# Side-chain swaps in a nanobody against an Azospirillum response regulator

Target, a response regulator from Azospirillum: MQIMIVEDDAVAALSFETILRFHGHEIIGPFSCPSDVFKALQGGIPDLVLMNIDLKGNASGLDCARVLFKRYGIPVVFISGDADKAQLGRDVALGYMPKPMSENTMLSGMHAIEELMQGRTPKHIPAGLEVFQHP

Starting nanobody, numbered sequentially along its chain: EVQLVESGGGLVQAGGSLRLSCVASGITISNKRLAWYRQPPGNERDWVATIGPGFINYADSVKGRFTVSRDNAKNTLYLQMNSLEPEDTATYYCWDFKHKIWGQGTLVTVSS

A model of the two together, with the target as the first chain:
């Protein structure tokens, strides 16, 4: 898949990018702020956005996710250490994945997300992944 | 080599209907994730609908009025637009997520 990463922690962003690229995904970003996200969309529409809810400054990952889904029709999965904040975006996100997470949890989570995007029920949902939008 | 060609746009009165077509060449559209977008005059492109294997999603502004379908034998994606409103006036584009290509667009004008 072509995956956009929005994450302002450079170490986390590099880790996500590295794991996903190694497993055959194409990465857009990582971006640390919403304005760069919307500039990149002028070139095309990604398959999925992995969104950190807790962006620095006045930026809101929840508000960015709402625009991405409602205006651009792009599936969003949150990455957060705050499950309660992720729940505020249940109406626009497929689900959320925890921080921190292992490489195996990320890969299993991505397989589950791919099944959801195909309109199927995932065979396995790893611990920590919460699905908001069921087929 | 891969191309998407939209057609079926035109001038229609409010309350009317149109069916847009997006003919693909160089790719097979069966079981592919494809979308319709629209660009109102002087504005950015907005999402209309997405069709994938076993699912269809619509933007809130078009739910119940627009229907996406595909004909695999003709390699064509359709957008049936009913109960058209002046706010639906836009250039309509199809998008292929795999090859990251747009069609050239077809203009729909809805008069009051």
């Amino acid at each position: 898949m072509q995956i956009m990463i929005v994450e302002d922690d450079a170490v986390a962003a590099l880790s996500f990018e590295t794991i996903l690229r190694f497993h055959g995904h194409e990465i857009i970003g990582p971006f640390s702020c919403p304005s760069d996200v919307f500039k990149a969309l002028q070139g095309g529409i990604p398959d999925l956005v992995l969104m950190n809810i807790d962006l620095k400054g006045n930026a809101s990952g929840l508000d960015c996710a709402r625009v991405l889904f409602k205006r651009y029709g792009i599936p969003v999965v949150f990455i957060s250490g705050d499950a309660d904040k992720a729940q505020l975006g249940r109406d626009v996100a497929l689900g959320y994945m925890p921080k921190p997470m292992s490489e195996n949890t990320m890969l299993s989570g991505m397989h589950a997300i791919e099944e959801l995007m195909q309109g199927r029920t995932p065979k396995h949902i790893p611990a920590g992944l919460e699905v908001f939008q069921h087929p | 080599e891969v191309q998407l060609v939209e057609s079926g746009g035109g001038l229609v009165q409010a309350g009317g209907s149109l069916r847009l077509s997006c003919v693909a060449s160089g790719i097979t559209i069966s079981n592919k994730r494809l979308a319709w977008y629209r660009q109102p005059p002087g504005n950015e492109r907005d999402w209309v609908a997405t069709i994938g294997p076993g699912f269809i999603n619509y933007a809130d502004s078009v739910k119940g009025r627009f229907t996406v379908s595909r004909d695999n034998a003709k390699n064509t994606l359709y957008l049936q637009m009913n109960s058209l409103e002046p706010e639906d006036t836009a250039t309509y584009y199809c998008w292929d997520f795999k090859h990251k290509i747009w069609g050239q667009g077809t203009l729909v004008t809805v008069s009051s």

Every structure and every effect on binding described here is predicted by computation, not measured.

Mutant 1. With F55→N in CDR2 and K100→E in CDR3, computed binding goes down from the starting design. Binder F55 lies against target M117, while K100 touches target Q2 and forms a salt bridge with target D47. The mutant has no reliable pose. A smaller nonpolar surface and an acid placed near D47 are both plausible causes, and the starting design stays.

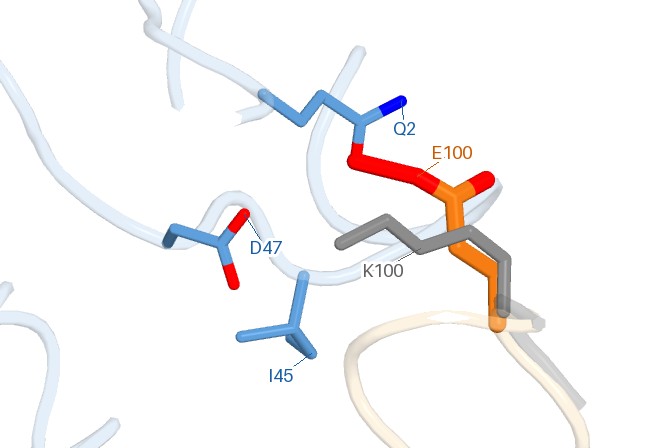
K100→E near target Q2, I45 and D47, with the old side chain gray, the new one orange and target residues blue. These views use one predicted model apiece and draw its polar contacts as dashes; only those that persist from model to model count as bonds in the text.

Mutant 2. P53→W in CDR2, together with K100→E, scores far below the starting design. Binder P53 rests on Q118 at the end of a target helix, where a tryptophan may be too bulky. The charge reversal beside target D47 also recurs. The complex cannot be modelled with confidence, and the two effects cannot be separated.

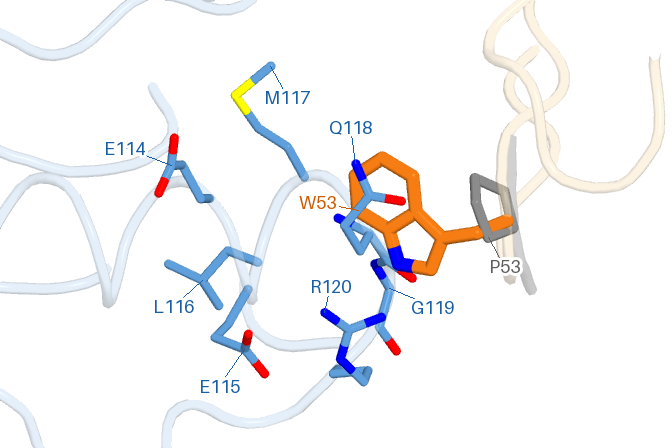
P53→W overlaid on the earlier pose, near target M117, Q118 and G119.

Mutant 3. The pair R33→E in CDR1 and F97→I in CDR3 is strongly disfavored by the calculation. Binder R33 forms a salt bridge with target D47, hydrogen-bonds to its backbone and leans on target P75. F97 covers I45 in the same target loop. No dependable pose emerges, perhaps because glutamate repels D47 and isoleucine offers I45 less surface than a ring.

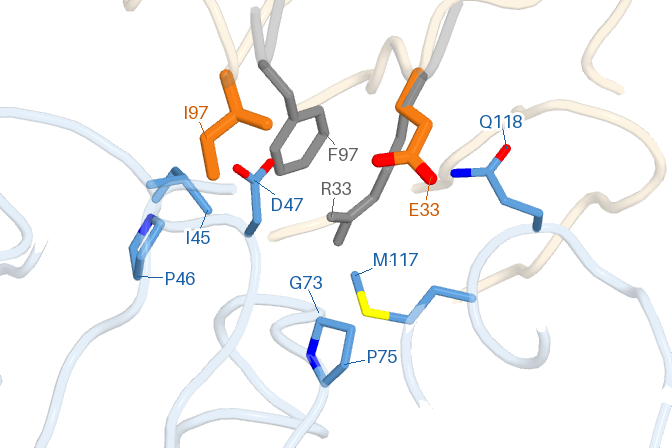
R33→E and F97→I overlaid on the earlier pose, near target I45, P46, D47 and P75.

Mutant 4. I56→T in CDR2 leaves computed binding essentially unchanged. Neither side chain makes a lasting contact with the target, which probably explains why the added polarity matters so little. The swap is not kept.

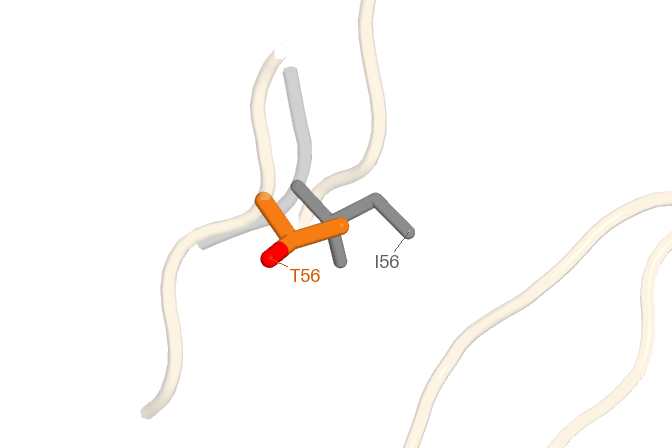
I56→T, with no target residue near enough to be drawn.

Mutant 5. R33→F alone makes the modelled interface deteriorate sharply, leaving no trustworthy pose. Phenylalanine can supply neither the positive charge nor the hydrogen-bond donors that arginine presents to target D47. Nonpolar bulk appears to be a poor substitute at this position.

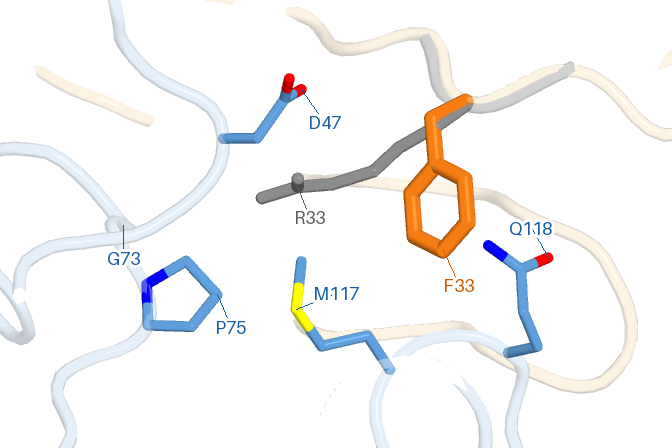
R33→F overlaid on the earlier pose, near target D47, P75 and M117.

Mutant 6. With the CDR3 swaps W95→H and K100→R, computed binding goes far down. Binder W95 sits against target I45, and K100 pairs with target D47. The mutant's pose is uncertain. Since arginine keeps the charge, suspicion falls on trading the large indole for a smaller, more polar ring, although neither swap is isolated.

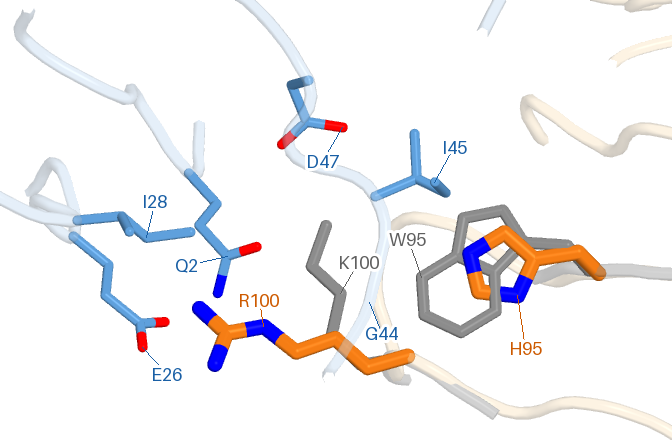
W95→H and K100→R overlaid on the earlier pose, near target Q2, G44, I45 and D47.

Mutant 7. R33→Y combined with F97→I scores far below the starting design. Tyrosine can donate a hydrogen bond but cannot replace the salt bridge to target D47, and the F97 ring over target I45 is removed as well. The missing reliable pose echoes mutant 5, so the swap at 33 may be sufficient explanation.

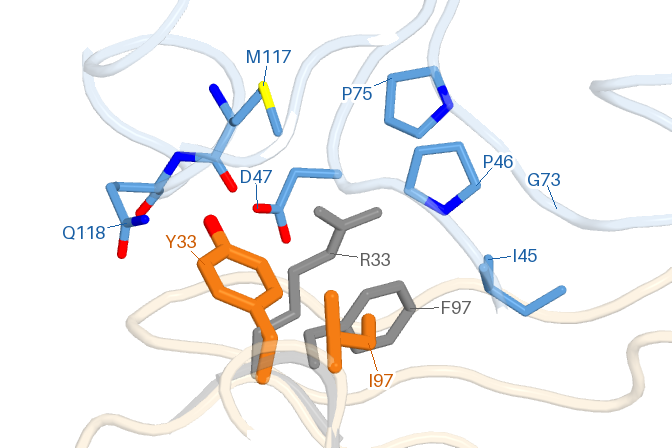
R33→Y and F97→I overlaid on the earlier pose, near target I45, D47 and P75.

Mutant 8. The calculation strongly disfavors F55→E with F97→N. The two binder phenylalanines lie against target M117 and I45, respectively, and both give way to polar groups. No convincing complex is found, plausibly because two hydrophobic contacts are given up at once. The starting design remains the best design so far.

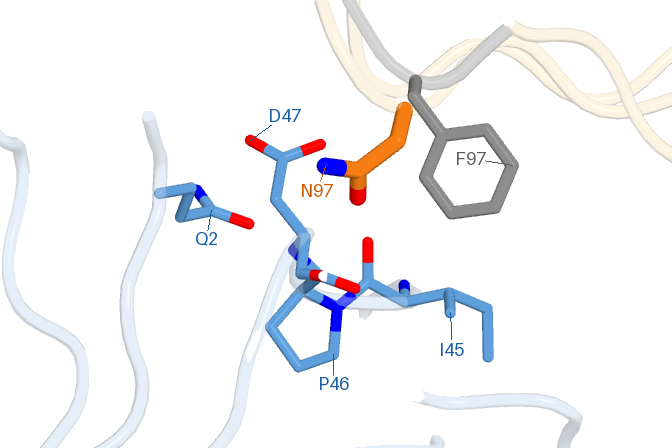
F97→N overlaid on the earlier pose, near target I45, P46 and D47.

Mutant 9. With P53→G and F55→L in CDR2, the modelled interface improves. Where proline only rested on target Q118, the G53 backbone hydrogen-bonds to it, and binder G54 gains a backbone-to-backbone bond with the same residue. L55 meets target G119, whereas F55 met M117. Binder R33 now touches M117 but loses its bond to the D47 backbone, and F97 reaches target P46. Glycine may free the loop to fit the helix end, though leucine could share the credit. Both swaps are carried forward.

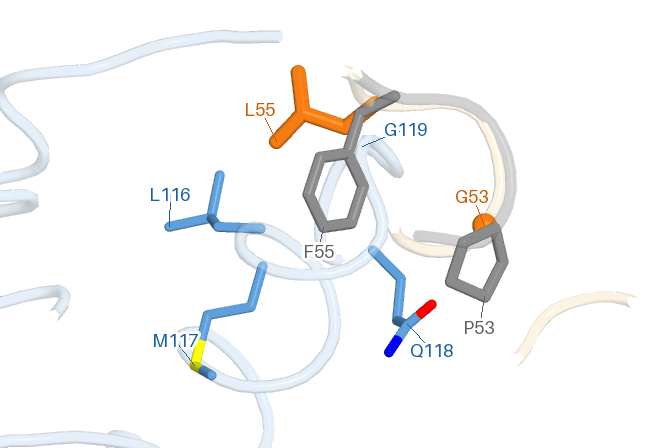
P53→G and F55→L beside target M117, Q118 and G119.

Mutant 10. G52→A plus G53→D, both in CDR2, scores far below the best design so far. Binder G52 only grazes target M117 and Q118, while G53 bonds to Q118 through its backbone. The mutant has no well-defined pose. Added side chains may crowd or stiffen this turn, with the charged aspartate the more drastic change.

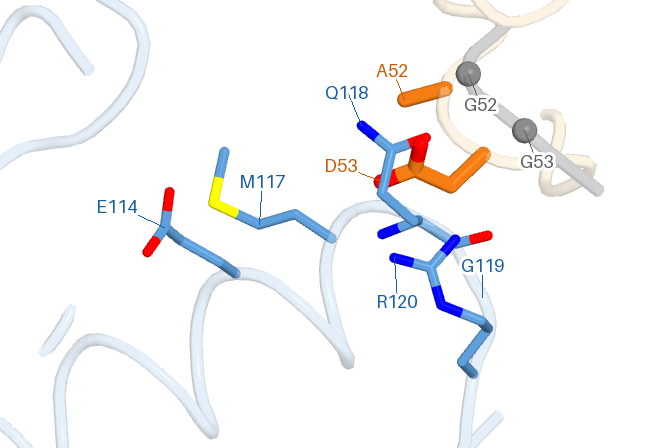
G52→A and G53→D overlaid on the earlier pose, near target M117, Q118 and R120.

Mutant 11. N57→R in CDR2 is favored by the calculation. Asparagine makes no persistent target contact, whereas arginine lies against F69 in a target helix and hydrogen-bonds to the backbone of G73 just beyond it. Its greater reach is the likely advantage. Binder framework residue D60 also gains a salt bridge with target K70, while the L55 contact with target G119 and the F97 contact with target P46 lapse. This becomes the best design so far.

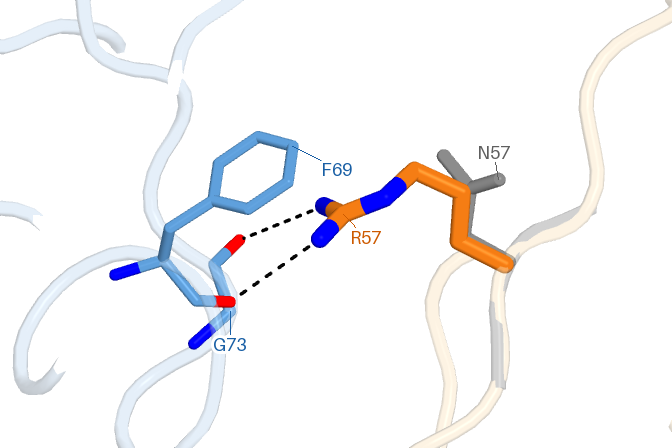
N57→R beside target F69 and G73.

Mutant 12. With G52→A and K100→R, computed binding goes up. A52, like glycine, only brushes target M117 and Q118. R100 keeps the contact with target Q2 and the bond to the target I45 backbone that lysine makes by this stage, and it trades the D47 salt bridge for a hydrogen bond to Q2. Binder W95 gains a bond to the I45 backbone, L55 and F97 recover their lapsed contacts, and R57 leaves target F69. The added hydrogen bonds may account for the gain, but neither swap is tested alone. Both are kept, and their success here points to W95→H and G53→D as the likelier liabilities in mutants 6 and 10.

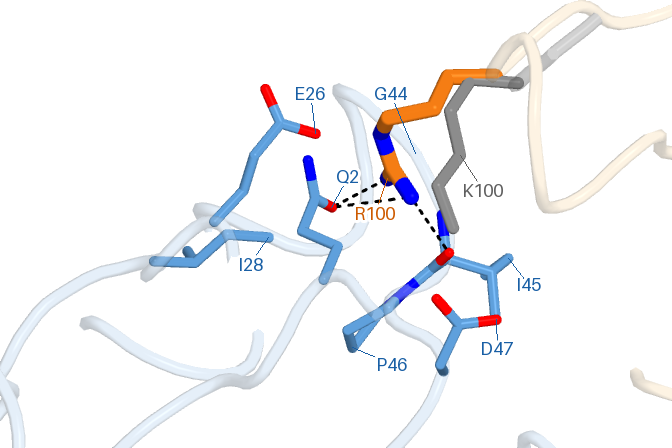
K100→R beside target Q2, I45 and D47.

Mutant 13. R33→E alone scores below the best design so far. In that design, binder R33 again holds target D47 through both a salt bridge and a bond to its backbone. Glutamate loses these and brings its own negative charge close to D47, so repulsion probably adds to the lost attraction.

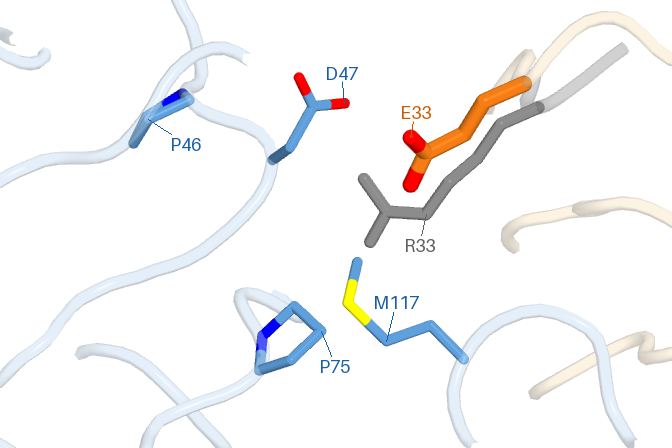
R33→E beside target P46, D47 and P75.

Mutant 14. R33→Q also makes computed binding go down. The shorter, neutral glutamine makes only glancing contact with target D47, with no salt bridge or backbone bond. Avoiding repulsion therefore seems insufficient, and the position appears to need arginine's charge and reach. R33 stays.

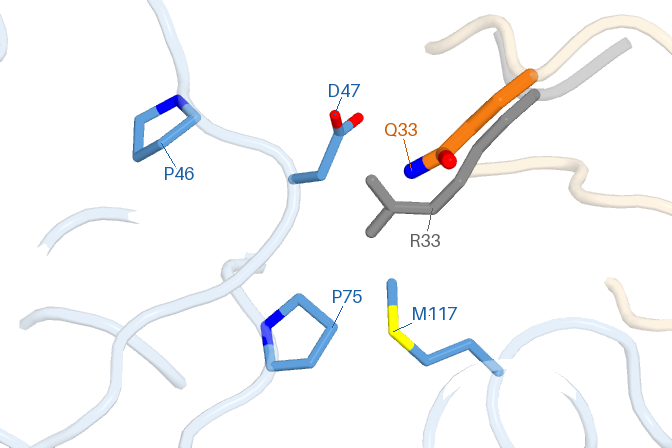
R33→Q beside target P46, D47 and P75.

Mutant 15. On T50→A in CDR2, the modelled interface deteriorates severely. Binder T50 only skims target G73, yet without it no reliable pose is obtained. The contacts do not explain so large a loss; threonine may support the nanobody's own binding surface.

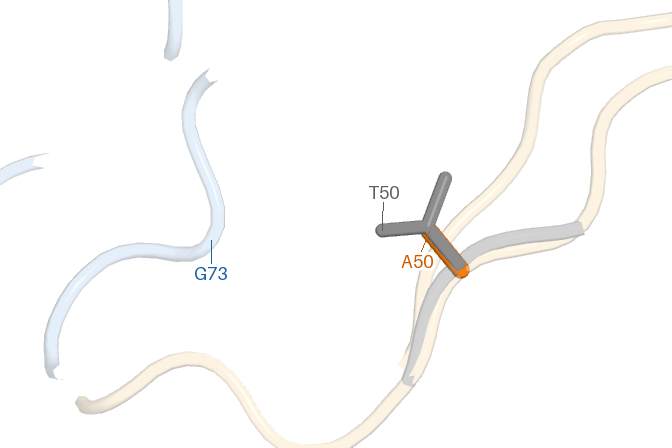
T50→A overlaid on the earlier pose, near target G73.

Mutant 16. G53→Y with F97→I is heavily disfavored by the calculation. Binder G53 now just grazes target Q118, while F97 spans target I45, P46 and D47. The mutant cannot be placed with confidence. Tyrosine may overfill the CDR2 turn, and isoleucine may cover less of the target loop, but either could dominate.

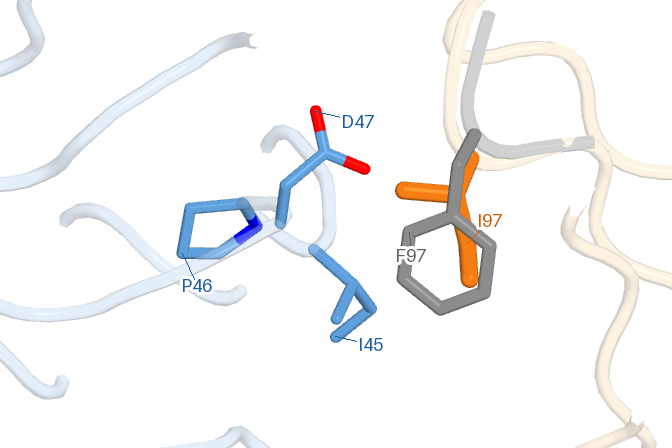
F97→I overlaid on the earlier pose, near target I45, P46 and D47.

Mutant 17. T50→N with W95→M scores far below the best design so far. N50 gains a hydrogen bond to the target G73 backbone, while binder R57 loses its own. W95 covers target G44 and I45 and bonds to the I45 backbone, but methionine keeps no stable contact. Binder W47 and R57 pick up target F69, while binder E44 loses its bond to target Y72 and L55 leaves target G119. Losing the indole is a plausible cause, although mutant 15 shows that position 50 is sensitive too.

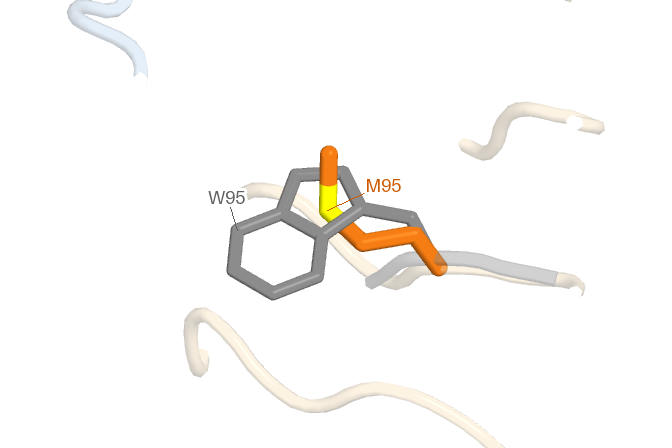
W95→M with the old binder overlaid on the new pose and no target residue near enough to be drawn.

Mutant 18. With W95→F and R100→F, computed binding goes down steeply. Both original binder side chains hydrogen-bond to the target I45 backbone, and R100 also bonds to target Q2. Phenylalanine side chains can make none of these bonds, which may be why no credible pose remains. Neither swap is kept.

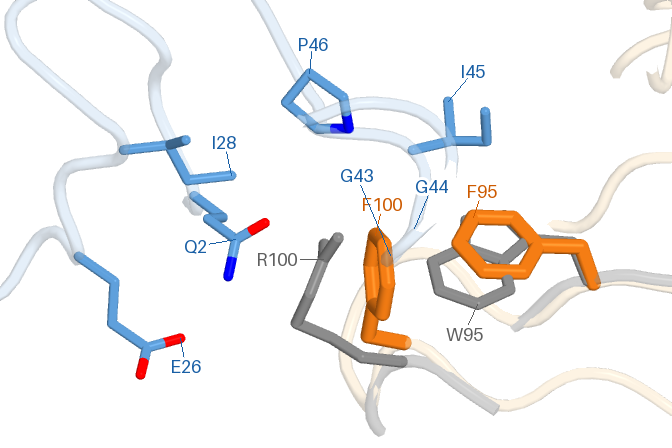
W95→F and R100→F overlaid on the earlier pose, near target Q2, G44 and I45.

The best design overall is mutant 12, carrying G52→A, P53→G, F55→L, N57→R and K100→R. Its predicted binding is far above that of the start, and its interface is modelled with confidence.

Final nanobody: EVQLVESGGGLVQAGGSLRLSCVASGITISNKRLAWYRQPPGNERDWVATIAGGLIRYADSVKGRFTVSRDNAKNTLYLQMNSLEPEDTATYYCWDFKHRIWGQGTLVTVSS

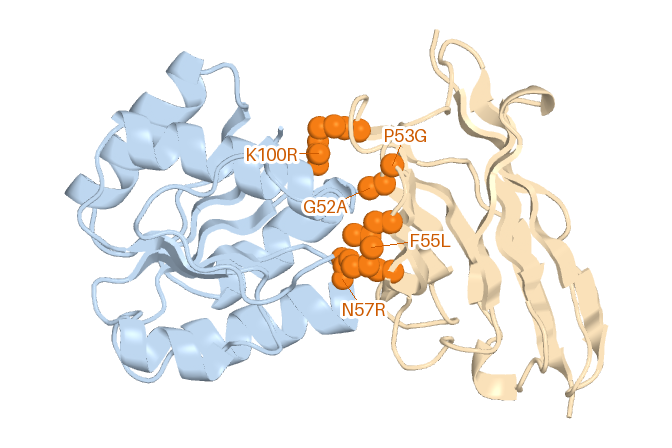
The final complex, with the target pale blue, the binder pale orange and side chains that differ from the start as orange spheres.

The predictions favor a binder that surrounds the target's G44–D47 loop with aromatic rings and hydrogen-bond donors. Binder Y37, W95, F97 and W102 cover I45, W95 and R100 bond to its backbone, R100 also engages target Q2, and R33 pairs with target D47. Along the target's K70–G73 stretch, the models use binder D60 and D46 for salt bridges with K70 and R71, binder Y37, E44 and W47 against Y72, and the long R57 to reach the G73 backbone. Of these, only 57 was varied. At target Q118 and G119, they favor a compact CDR2 with glycine at 53, backbone bonding from 54 and leucine at 55.

The calculations argue most directly against acidic, neutral or aromatic replacements for R33, and against alanine in place of T50. On the weaker evidence of paired swaps, they also disfavor replacing W95 or F97, removing the positive charge at 100, bulky or acidic residues at 53, and polar residues at 55.